The target is the regulator of nucleoside diphosphate kinase from Flavobacteriaceae, or possibly one domain of it. Its site is a largely hydrophobic surface of loops, with adjoining strands and helices, rich in aromatic residues and prolines and bordered by polar side chains.

Target sequence: MKYDVIIIEKVEYELLKRIVSMAHYYKDSTYRASIEKLRNELDLAKIVSEKKMPKDVVRFNSKVEIATPFSVNKTYQIVTPDQSNIKENKVSILAPMGLALFGYAQGDEVEWEFPTGKNSIKIIGVEQIPKAIKI

The starting design is a helical minibinder of 84 residues: SEVAALAFAVVLILMVTGDREGMNYFKKKMGKVDKKYKNNPKRIKDMIEVILEVARKARKNASPEVKKELDELIKKAEKLLKEQ

This is the structural model for those sequences.
Amino acid sequence: MKYDVIIIEKVEYELLKRIVSMAHYYKDSTYRASIEKLRNELDLAKIVSEKKMPKDVVRFNSKVEIATPFSVNKTYQIVTPDQSNIKENKVSILAPMGLALFGYAQGDEVEWEFPTGKNSIKIIGVEQIPKAIKI
Amino acid sequence: SEVAALAFAVVLILMVTGDREGMNYFKKKMGKVDKKYKNNPKRIKDMIEVILEVARKARKNASPEVKKELDELIKKAEKLLKEQ
Repeated sequence: MKYDVIIIEKVEYELLKRIVSMAHYYKDSTYRASIEKLRNELDLAKIVSEKKMPKDVVRFNSKVEIATPFSVNKTYQIVTPDQSNIKENKVSILAPMGLALFGYAQGDEVEWEFPTGKNSIKIIGVEQIPKAIKI
Repeated sequence: SEVAALAFAVVLILMVTGDREGMNYFKKKMGKVDKKYKNNPKRIKDMIEVILEVARKARKNASPEVKKELDELIKKAEKLLKEQ
């Protein structure tokens, strides 16, 4: 993890804390462990202003390109659960992919236990999608 | 390997769709294959069969877009199984 801790903007921090708090009621033990890990990482997070947010960190609305063992890389946009839409490659922060990638940065490798053994998901690109309204 | 690539592709679909039950089942079944056939080349057929089982289970309640992706992976896995 490039930045050692989650770096997050204050409004997004409060939103993510609420989302994680609501997810605590899931019964799946593997999912609960992933949620608890994120909750603990948020307790150690560095809260910064929007101007001080690193450009290469996976955050809300980020488009994240990952390397695959096939020739075609995959791109997903990390969104809130209510904005999830697989047709548009909008993946909930609470989905396993969202929980795995959030807070990592371009160039990071996220270790994951694949059914065929340990492997990593390499983050090869992060594009920030501003909620800014264009005129 | 083609088997590793198929497993990766199925896991990605489960990860993005939030199919936690499918991911747990996949891990459990594949772990049994590894223990049974440690360093045995013949385990490839059983690995492909697990990939097919998981992909077909995930397909049942998938959206049309996800069903289309899973059908492509199932077809590739079935072809590979015939080649074993």

All structures and binding changes here are computed predictions, not experimental observations. Each candidate makes swaps in the working design, the best binder up to that point.

The first candidate combines Phe8Ile, Met15Ile, Thr17Trp and Glu65Asp. In binder helix 1, Phe8 rests on target Thr68, Pro69 and Phe114, while Met15 lies against target Pro96, Met97, Trp112 and Ile121 and shares a backbone hydrogen bond with Met97. Thr17 grazes target Ile86, and Glu65, in helix 4, meets target Lys87. When these swaps are introduced, the predicted complex is far weaker. No reliable bound position emerges, perhaps because branched isoleucines cannot reproduce the original packing.

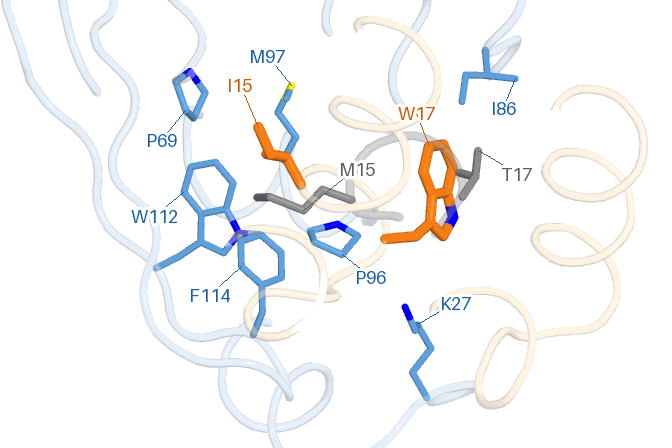
Met15Ile and Thr17Trp near target Ile86, Met97 and Trp112, with old side chains gray, new ones orange and target residues blue. Each close-up shows one of several predicted models, with close polar atoms joined by dashes; the text counts only contacts that most of the models share.

Next come Arg20Lys, Lys27Arg and Glu65Val. In binder helix 2, Arg20 leans on target Tyr31 and Pro96 and hydrogen-bonds to the Leu94 backbone, and Lys27 brushes target Glu113; Glu65 meets target Lys87. It would seem that these swaps leave predicted affinity far lower. The binder cannot be placed with confidence, so conserving the charges on helix 2 is apparently not enough.

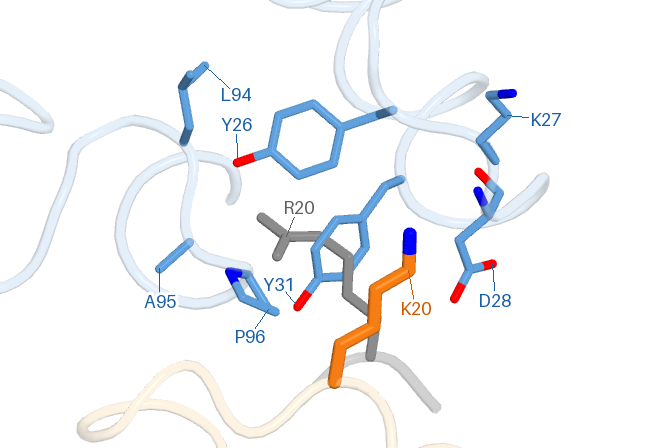
Arg20Lys beside target Tyr31, Leu94 and Pro96.

Leu6Gln, Phe8Asp, Val11Pro and Leu12Pro all fall in helix 1. Phe8 and Val11 share target Phe114, Leu6 skims target Phe70, and Leu12 lightly touches a target patch including Tyr76 and Met97. The modelled complex is likely far looser than with the working design. Its arrangement is uncertain; the prolines probably disrupt the helix, and aspartate puts charge against a nonpolar surface.

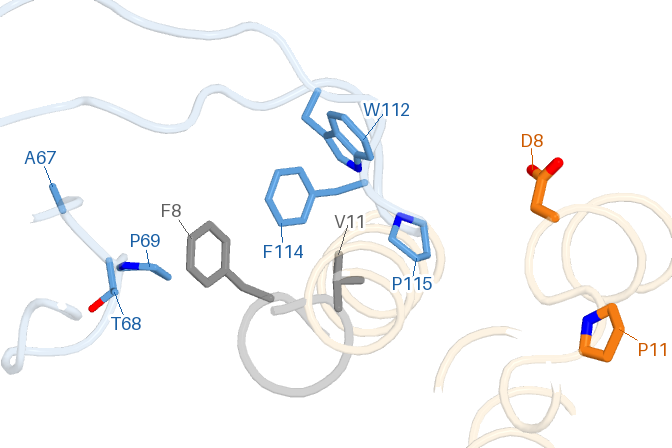
Phe8Asp and Val11Pro, laid onto the earlier pose, near target Pro69, Phe114 and Pro115.

Leu6Arg, Phe8Ile, Met15Gln and Glu65Lys alter binder residues touching target Phe70, Phe114, Met97 and Lys87, respectively. Per the model, the set probably lowers affinity sharply. There is no dependable structure to inspect, but a polar glutamine among hydrophobic residues and a lysine facing another lysine are both plausible costs.

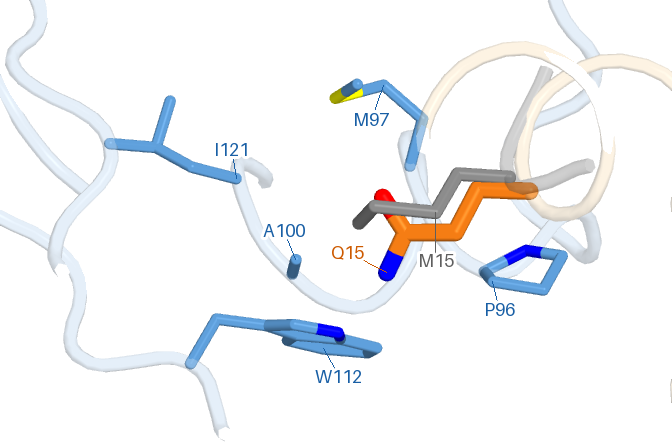
Met15Gln, laid onto the earlier pose, among target Pro96, Met97 and Trp112.

Lys27Gln alone replaces the helix 2 lysine that brushes target Glu113. With this swap, the predicted complex is tighter, and it becomes the working design. Gln27 lightly touches target Glu113, Phe114 and Pro115, while binder Phe8 gains target Asn119 and binder Leu12 gains target Ile121. A shorter, neutral side chain may let the binder settle closer, though such light contacts explain little.

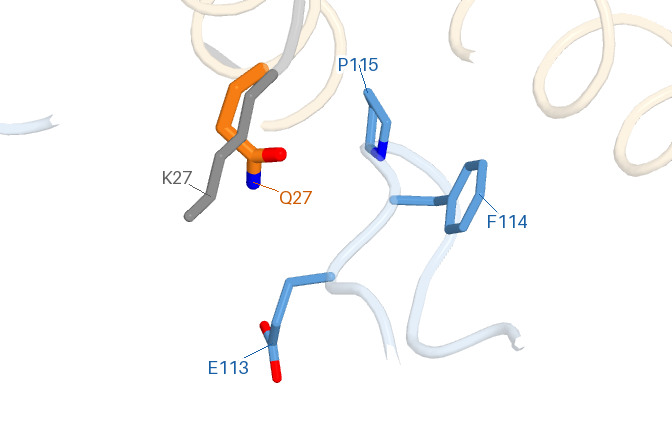
Lys27Gln beside target Glu113, Phe114 and Pro115.

Another candidate carries Ala5Ser, Phe26Tyr, Met47Val and Glu69Asp. Ala5 sits on target Pro69 and Phe70, Phe26 covers target Pro115, Met47 in helix 3 grazes target Thr116, and Glu69 in helix 4 forms a salt bridge with target Lys74. Computed affinity appears to end up much lower. No trustworthy pose results; the added hydroxyls may suit nonpolar neighbours poorly, and aspartate may fall short of the lysine.

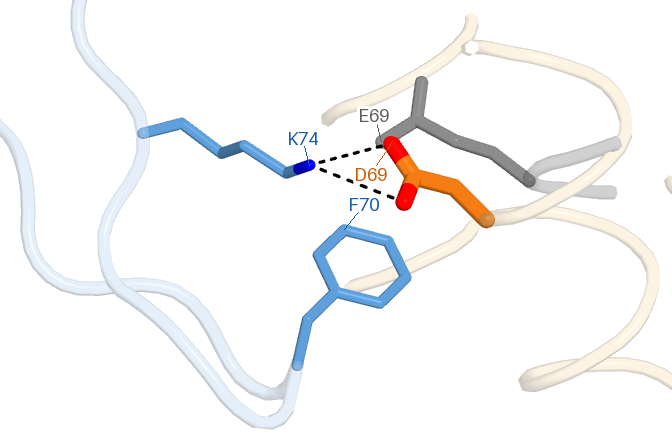
Glu69Asp near target Phe70 and Lys74.

Ala5Ile, Met15Val, Arg20Leu and Met30Leu span both leading helices. Ala5 touches target Pro69 and Phe70, Met15 and Arg20 share target Pro96, and Met30 lies on target Pro115 and Thr116. The predicted complex is likely much looser than the working design's. The binder finds no convincing placement, possibly because valine and leucine lack the reach of methionine and arginine.

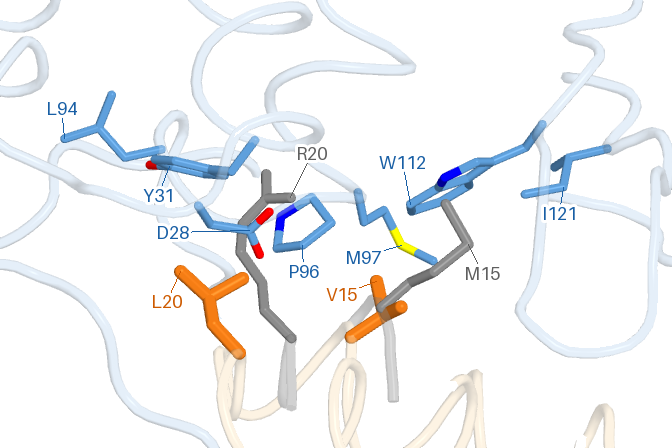
Met15Val and Arg20Leu near target Tyr31, Pro96 and Trp112.

Arg20Trp, Gly22Leu, Asp34Arg and Lys36Glu all lie in helix 2, and of the old residues only Arg20 steadily touches the target, at Tyr31 and Pro96. Per the model, the set probably boosts affinity, and all four swaps are carried forward. Trp20 spreads across target Thr30, Tyr31, Pro96, Leu99 and Trp112, while Arg34 hydrogen-bonds to the target backbone at Pro115 and Thr116. The broad indole plausibly suits this hydrophobic patch. Leu22 and Glu36 make no lasting contact, though replacing glycine may steady the helix, and no swap can be credited alone.

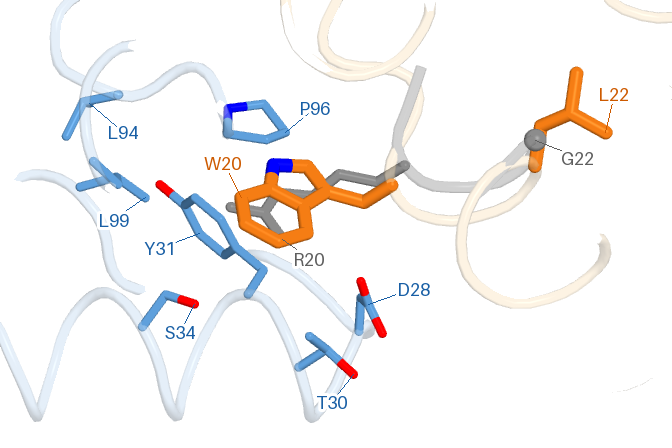
Arg20Trp and Gly22Leu, with target Thr30, Tyr31, Pro96 and Leu99.

Val11Phe enlarges a helix 1 residue resting on target Phe114 and Pro115. When it is introduced, predicted binding is about the same, and the swap is not kept. The ring adds target Trp112, and binder Ala4 and Phe8 gain target Phe70, but binder Ala5 and Leu6 lose it. The gains and losses may simply cancel.

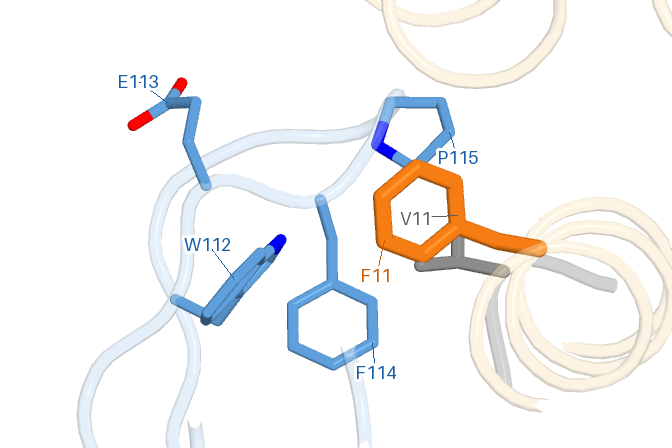
Val11Phe against target Trp112, Phe114 and Pro115.

Ala4Ser, Phe8Tyr, Met15Phe and Glu65Tyr follow. Ala4 and Glu65 only skim target Thr116 and Lys87; Phe8 contacts target Pro69, Phe114 and Asn119, and Met15 occupies the patch around target Met97. It would seem that these swaps leave modelled affinity far lower. Tyr8 and Phe15 keep the old contacts, and Tyr8 adds a hydrogen bond to the target's Ser120 backbone. However, binder Leu12 loses target Ile121 and binder Val16 loses target Met97, suggesting that added bulk props the helix away.

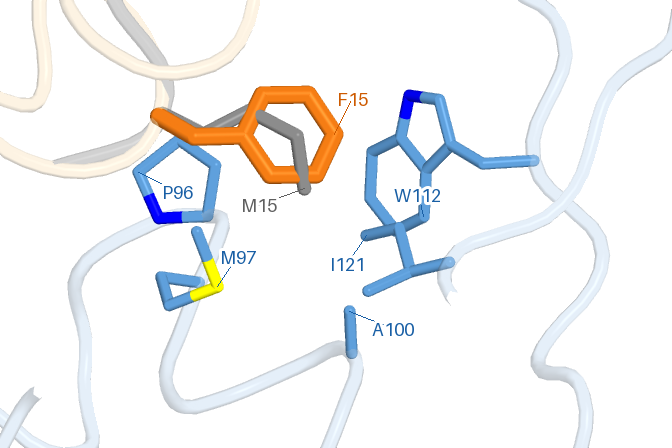
Met15Phe among target Pro96, Met97, Trp112 and Ile121.

Ala5Ile, Leu6Ile and Ala9Ile change helix 1 residues gathered on target Phe70, while Arg43Met changes a helix 3 residue with no steady contact. The computed complex is likely looser than with the working design. Ile5 only grazes target Phe70, and the other new residues make no lasting contact. Several branched side chains together may fit poorly around that ring.

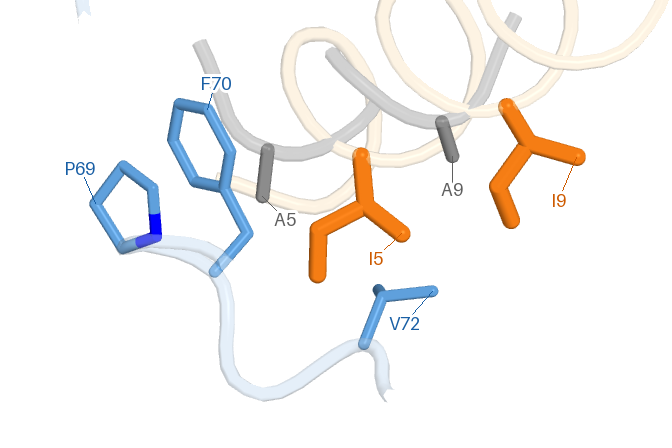
Ala5Ile and Ala9Ile near target Pro69, Phe70 and Val72.

The next candidate combines Phe8Trp, Leu14Val, Asn24Ala and Glu69Asp. Phe8 sits on target Pro69, Phe114 and Asn119, Leu14 brushes target Pro96, Asn24 hydrogen-bonds to target Asp28 and Thr30, and Glu69 pairs with target Lys74. The model suggests that this probably lowers affinity. Trp8 reaches further, to target Thr68, Phe70 and Ile121, but those hydrogen bonds and the salt bridge vanish. Wider packing apparently fails to repay the polar losses.

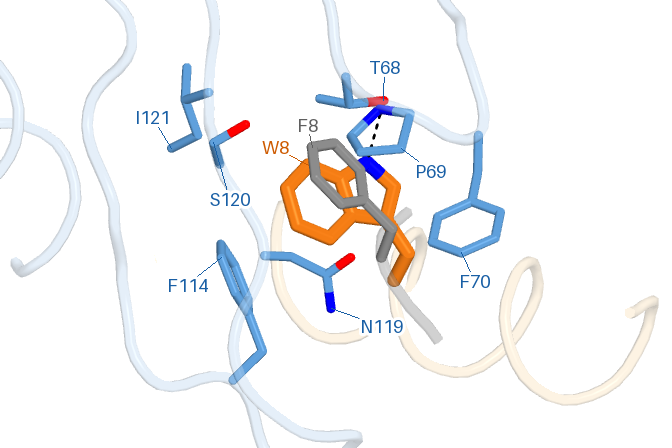
Phe8Trp among target Pro69, Phe70, Phe114 and Ile121.

Ala5Ile, Val11His and Leu70Tyr come together. Ala5 lies on target Pro69 and Phe70, Val11 on target Phe114 and Pro115, and binder Leu70, in helix 4, has no steady target partner. With these swaps the predicted complex is tighter, and all three enter the working design. His11 keeps valine's contacts and adds a hydrogen bond to target Trp112, Ile5 holds target Phe70, and Tyr70 stays off the interface. A ring that both packs and hydrogen-bonds may offer more than phenylalanine does, though its effect is not isolated.

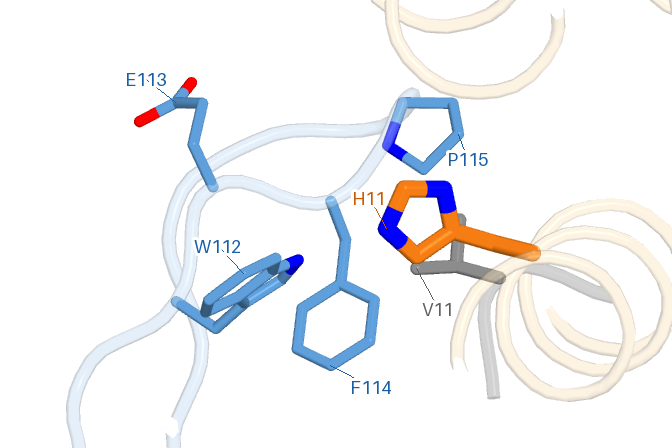
Val11His beside target Trp112, Phe114 and Pro115.

Ala4Ile, Val16Met, Phe26Val and Ser63Phe are next. Ala4 skims target Phe70 and Thr116, Val16 nestles against target Tyr76, Val91 and Met97, Phe26 covers target Pro115, and Ser63, in a binder loop, has no steady contact. These swaps seem to leave predicted affinity far lower. Ile4 packs more fully and Phe63 reaches target Ile86, but Met16 loses target Met97. That loss, or the smaller Val26 on target Pro115, may outweigh the peripheral gains.

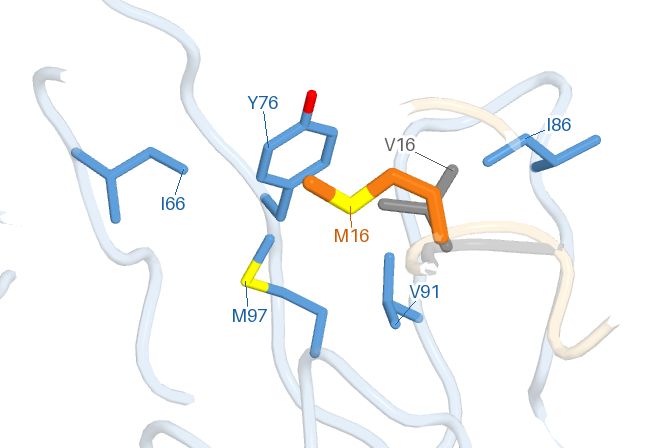
Val16Met near target Tyr76, Val91 and Met97.

Gln27Trp alone replaces the glutamine now resting on target Glu113. The modelled complex is likely looser than with the working design. Trp27 touches target Thr30, Trp112 and Pro115 and hydrogen-bonds to the Glu113 backbone, yet binder Met23 loses target Trp112. The large ring may win its contacts by displacing a better-fitting neighbour.

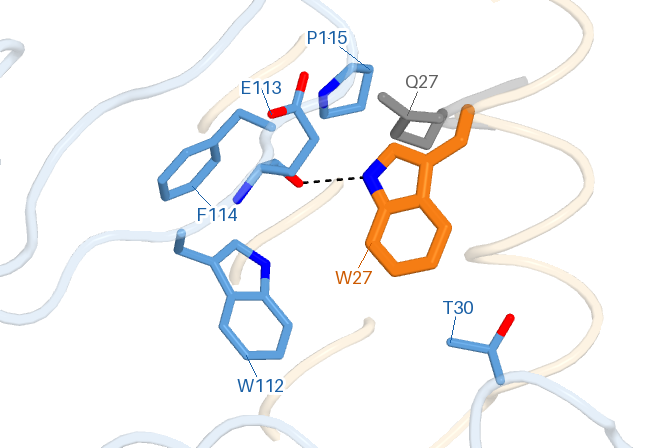
Gln27Trp among target Thr30, Trp112, Glu113 and Pro115.

Ile5Arg, Phe26Tyr, Met30Gln and Arg34Lys replace Ile5 on target Phe70, Phe26 and Met30 on target Pro115, and Arg34 on target Thr116. Per the model, they probably lower affinity greatly. The binder moves, leaving Tyr26 without a steady partner and Gln30 and Lys34 just brushing target Asp82. More polar side chains may weaken the hydrophobic packing that keeps it in register.

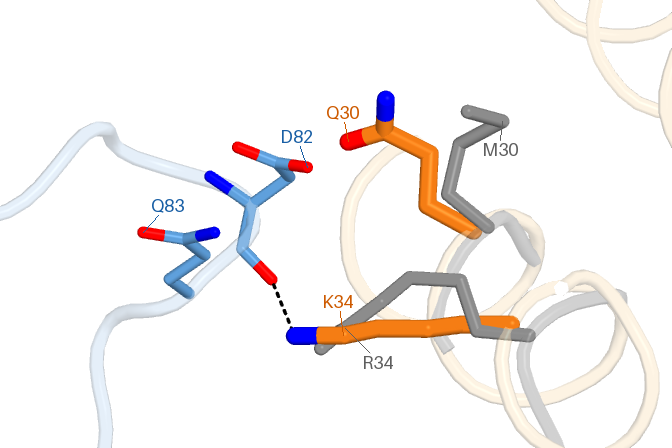
Arg34Lys and Met30Gln near target Asp82 and Gln83, with the old binder laid onto the new pose.

Val16Tyr changes only the helix 1 valine against target Tyr76, Val91 and Met97. When it is introduced, the predicted complex is far weaker. Tyr16 keeps the first two partners but trades target Met97 for Ile86. Methionine loses the same contact, which suggests a recess sized for a compact side chain.

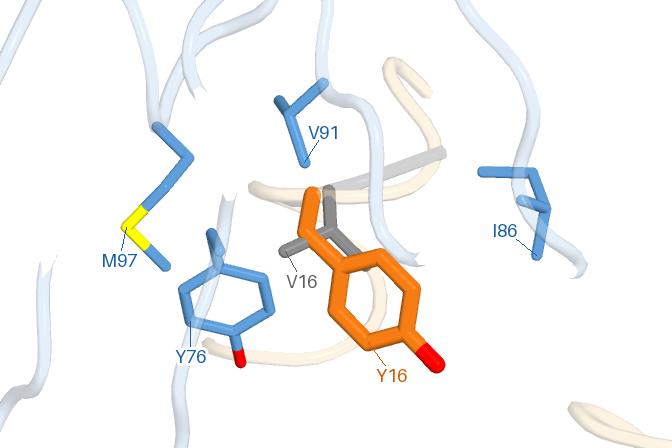
Val16Tyr near target Tyr76, Ile86, Val91 and Met97.

Ile5Tyr, His11Asp and Val16Met alter Ile5 on target Phe70, His11 on target Trp112, Phe114 and Pro115, and Val16 in its recess. It would seem that they leave computed affinity far lower. Tyr5 keeps its contact, and Asp11 retains the hydrogen bond but loses target Phe114. Met16 leaves target Val91 and Met97, binder Met15 loses its backbone hydrogen bond, and binder Met23 loses target Trp112. The centre of the interface probably no longer seats properly.

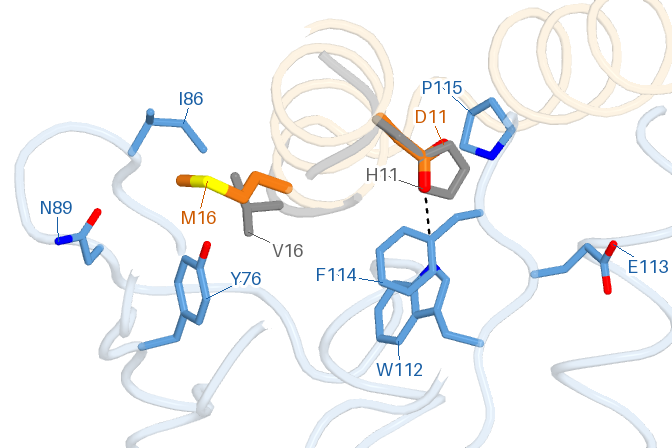
Val16Met and His11Asp near target Tyr76, Ile86, Trp112 and Pro115.

The best design overall carries Ala5Ile, Val11His, Arg20Trp, Gly22Leu, Lys27Gln, Asp34Arg, Lys36Glu and Leu70Tyr. It is predicted to bind far better than the start, with a confidently modelled interface.

Final sequence: SEVAILAFAVHLILMVTGDWELMNYFQKKMGKVRKEYKNNPKRIKDMIEVILEVARKARKNASPEVKKEYDELIKKAEKLLKEQ

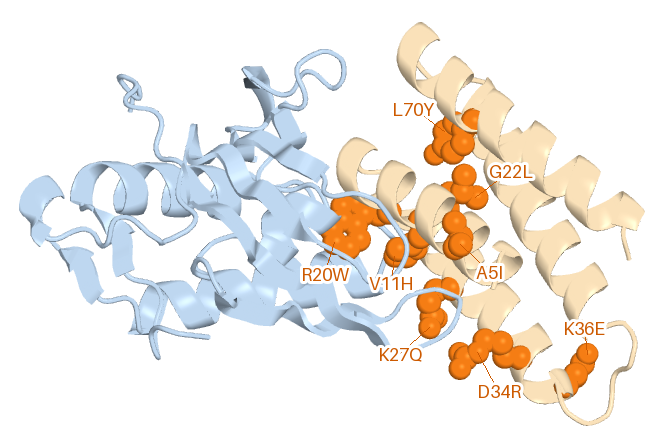
The whole final complex, with the target pale blue, the binder pale orange and side chains that differ from the start as orange spheres.

The predictions favor a binder whose first two helices carry the interface. On helix 1, they favor phenylalanine at position 8 against target Pro69, Phe70 and Phe114, flexible methionine at 15 against target Pro96, Met97 and Trp112, and compact valine at 16. Position 11 accepts valine or a ring, with histidine adding a hydrogen bond to target Trp112. On helix 2, the favored arrangement has a broad aromatic at 20, methionine at 23 on target Trp112, asparagine at 24 bonded to target Asp28, nonpolar residues at 26 and 30 over target Pro115, glutamine at 27 and arginine at 34 on target Thr116. Only positions 11, 16 and 27 are tested singly, so the other preferences are less certain.

The predictions disfavor bulk at binder positions 16 and 27 and, more tentatively, prolines in helix 1, polar swaps at hydrophobic contacts and shortening of binder Asn24 or Glu69. Above all, they disfavor new contacts that come at the cost of the existing fit against target Met97 and Trp112.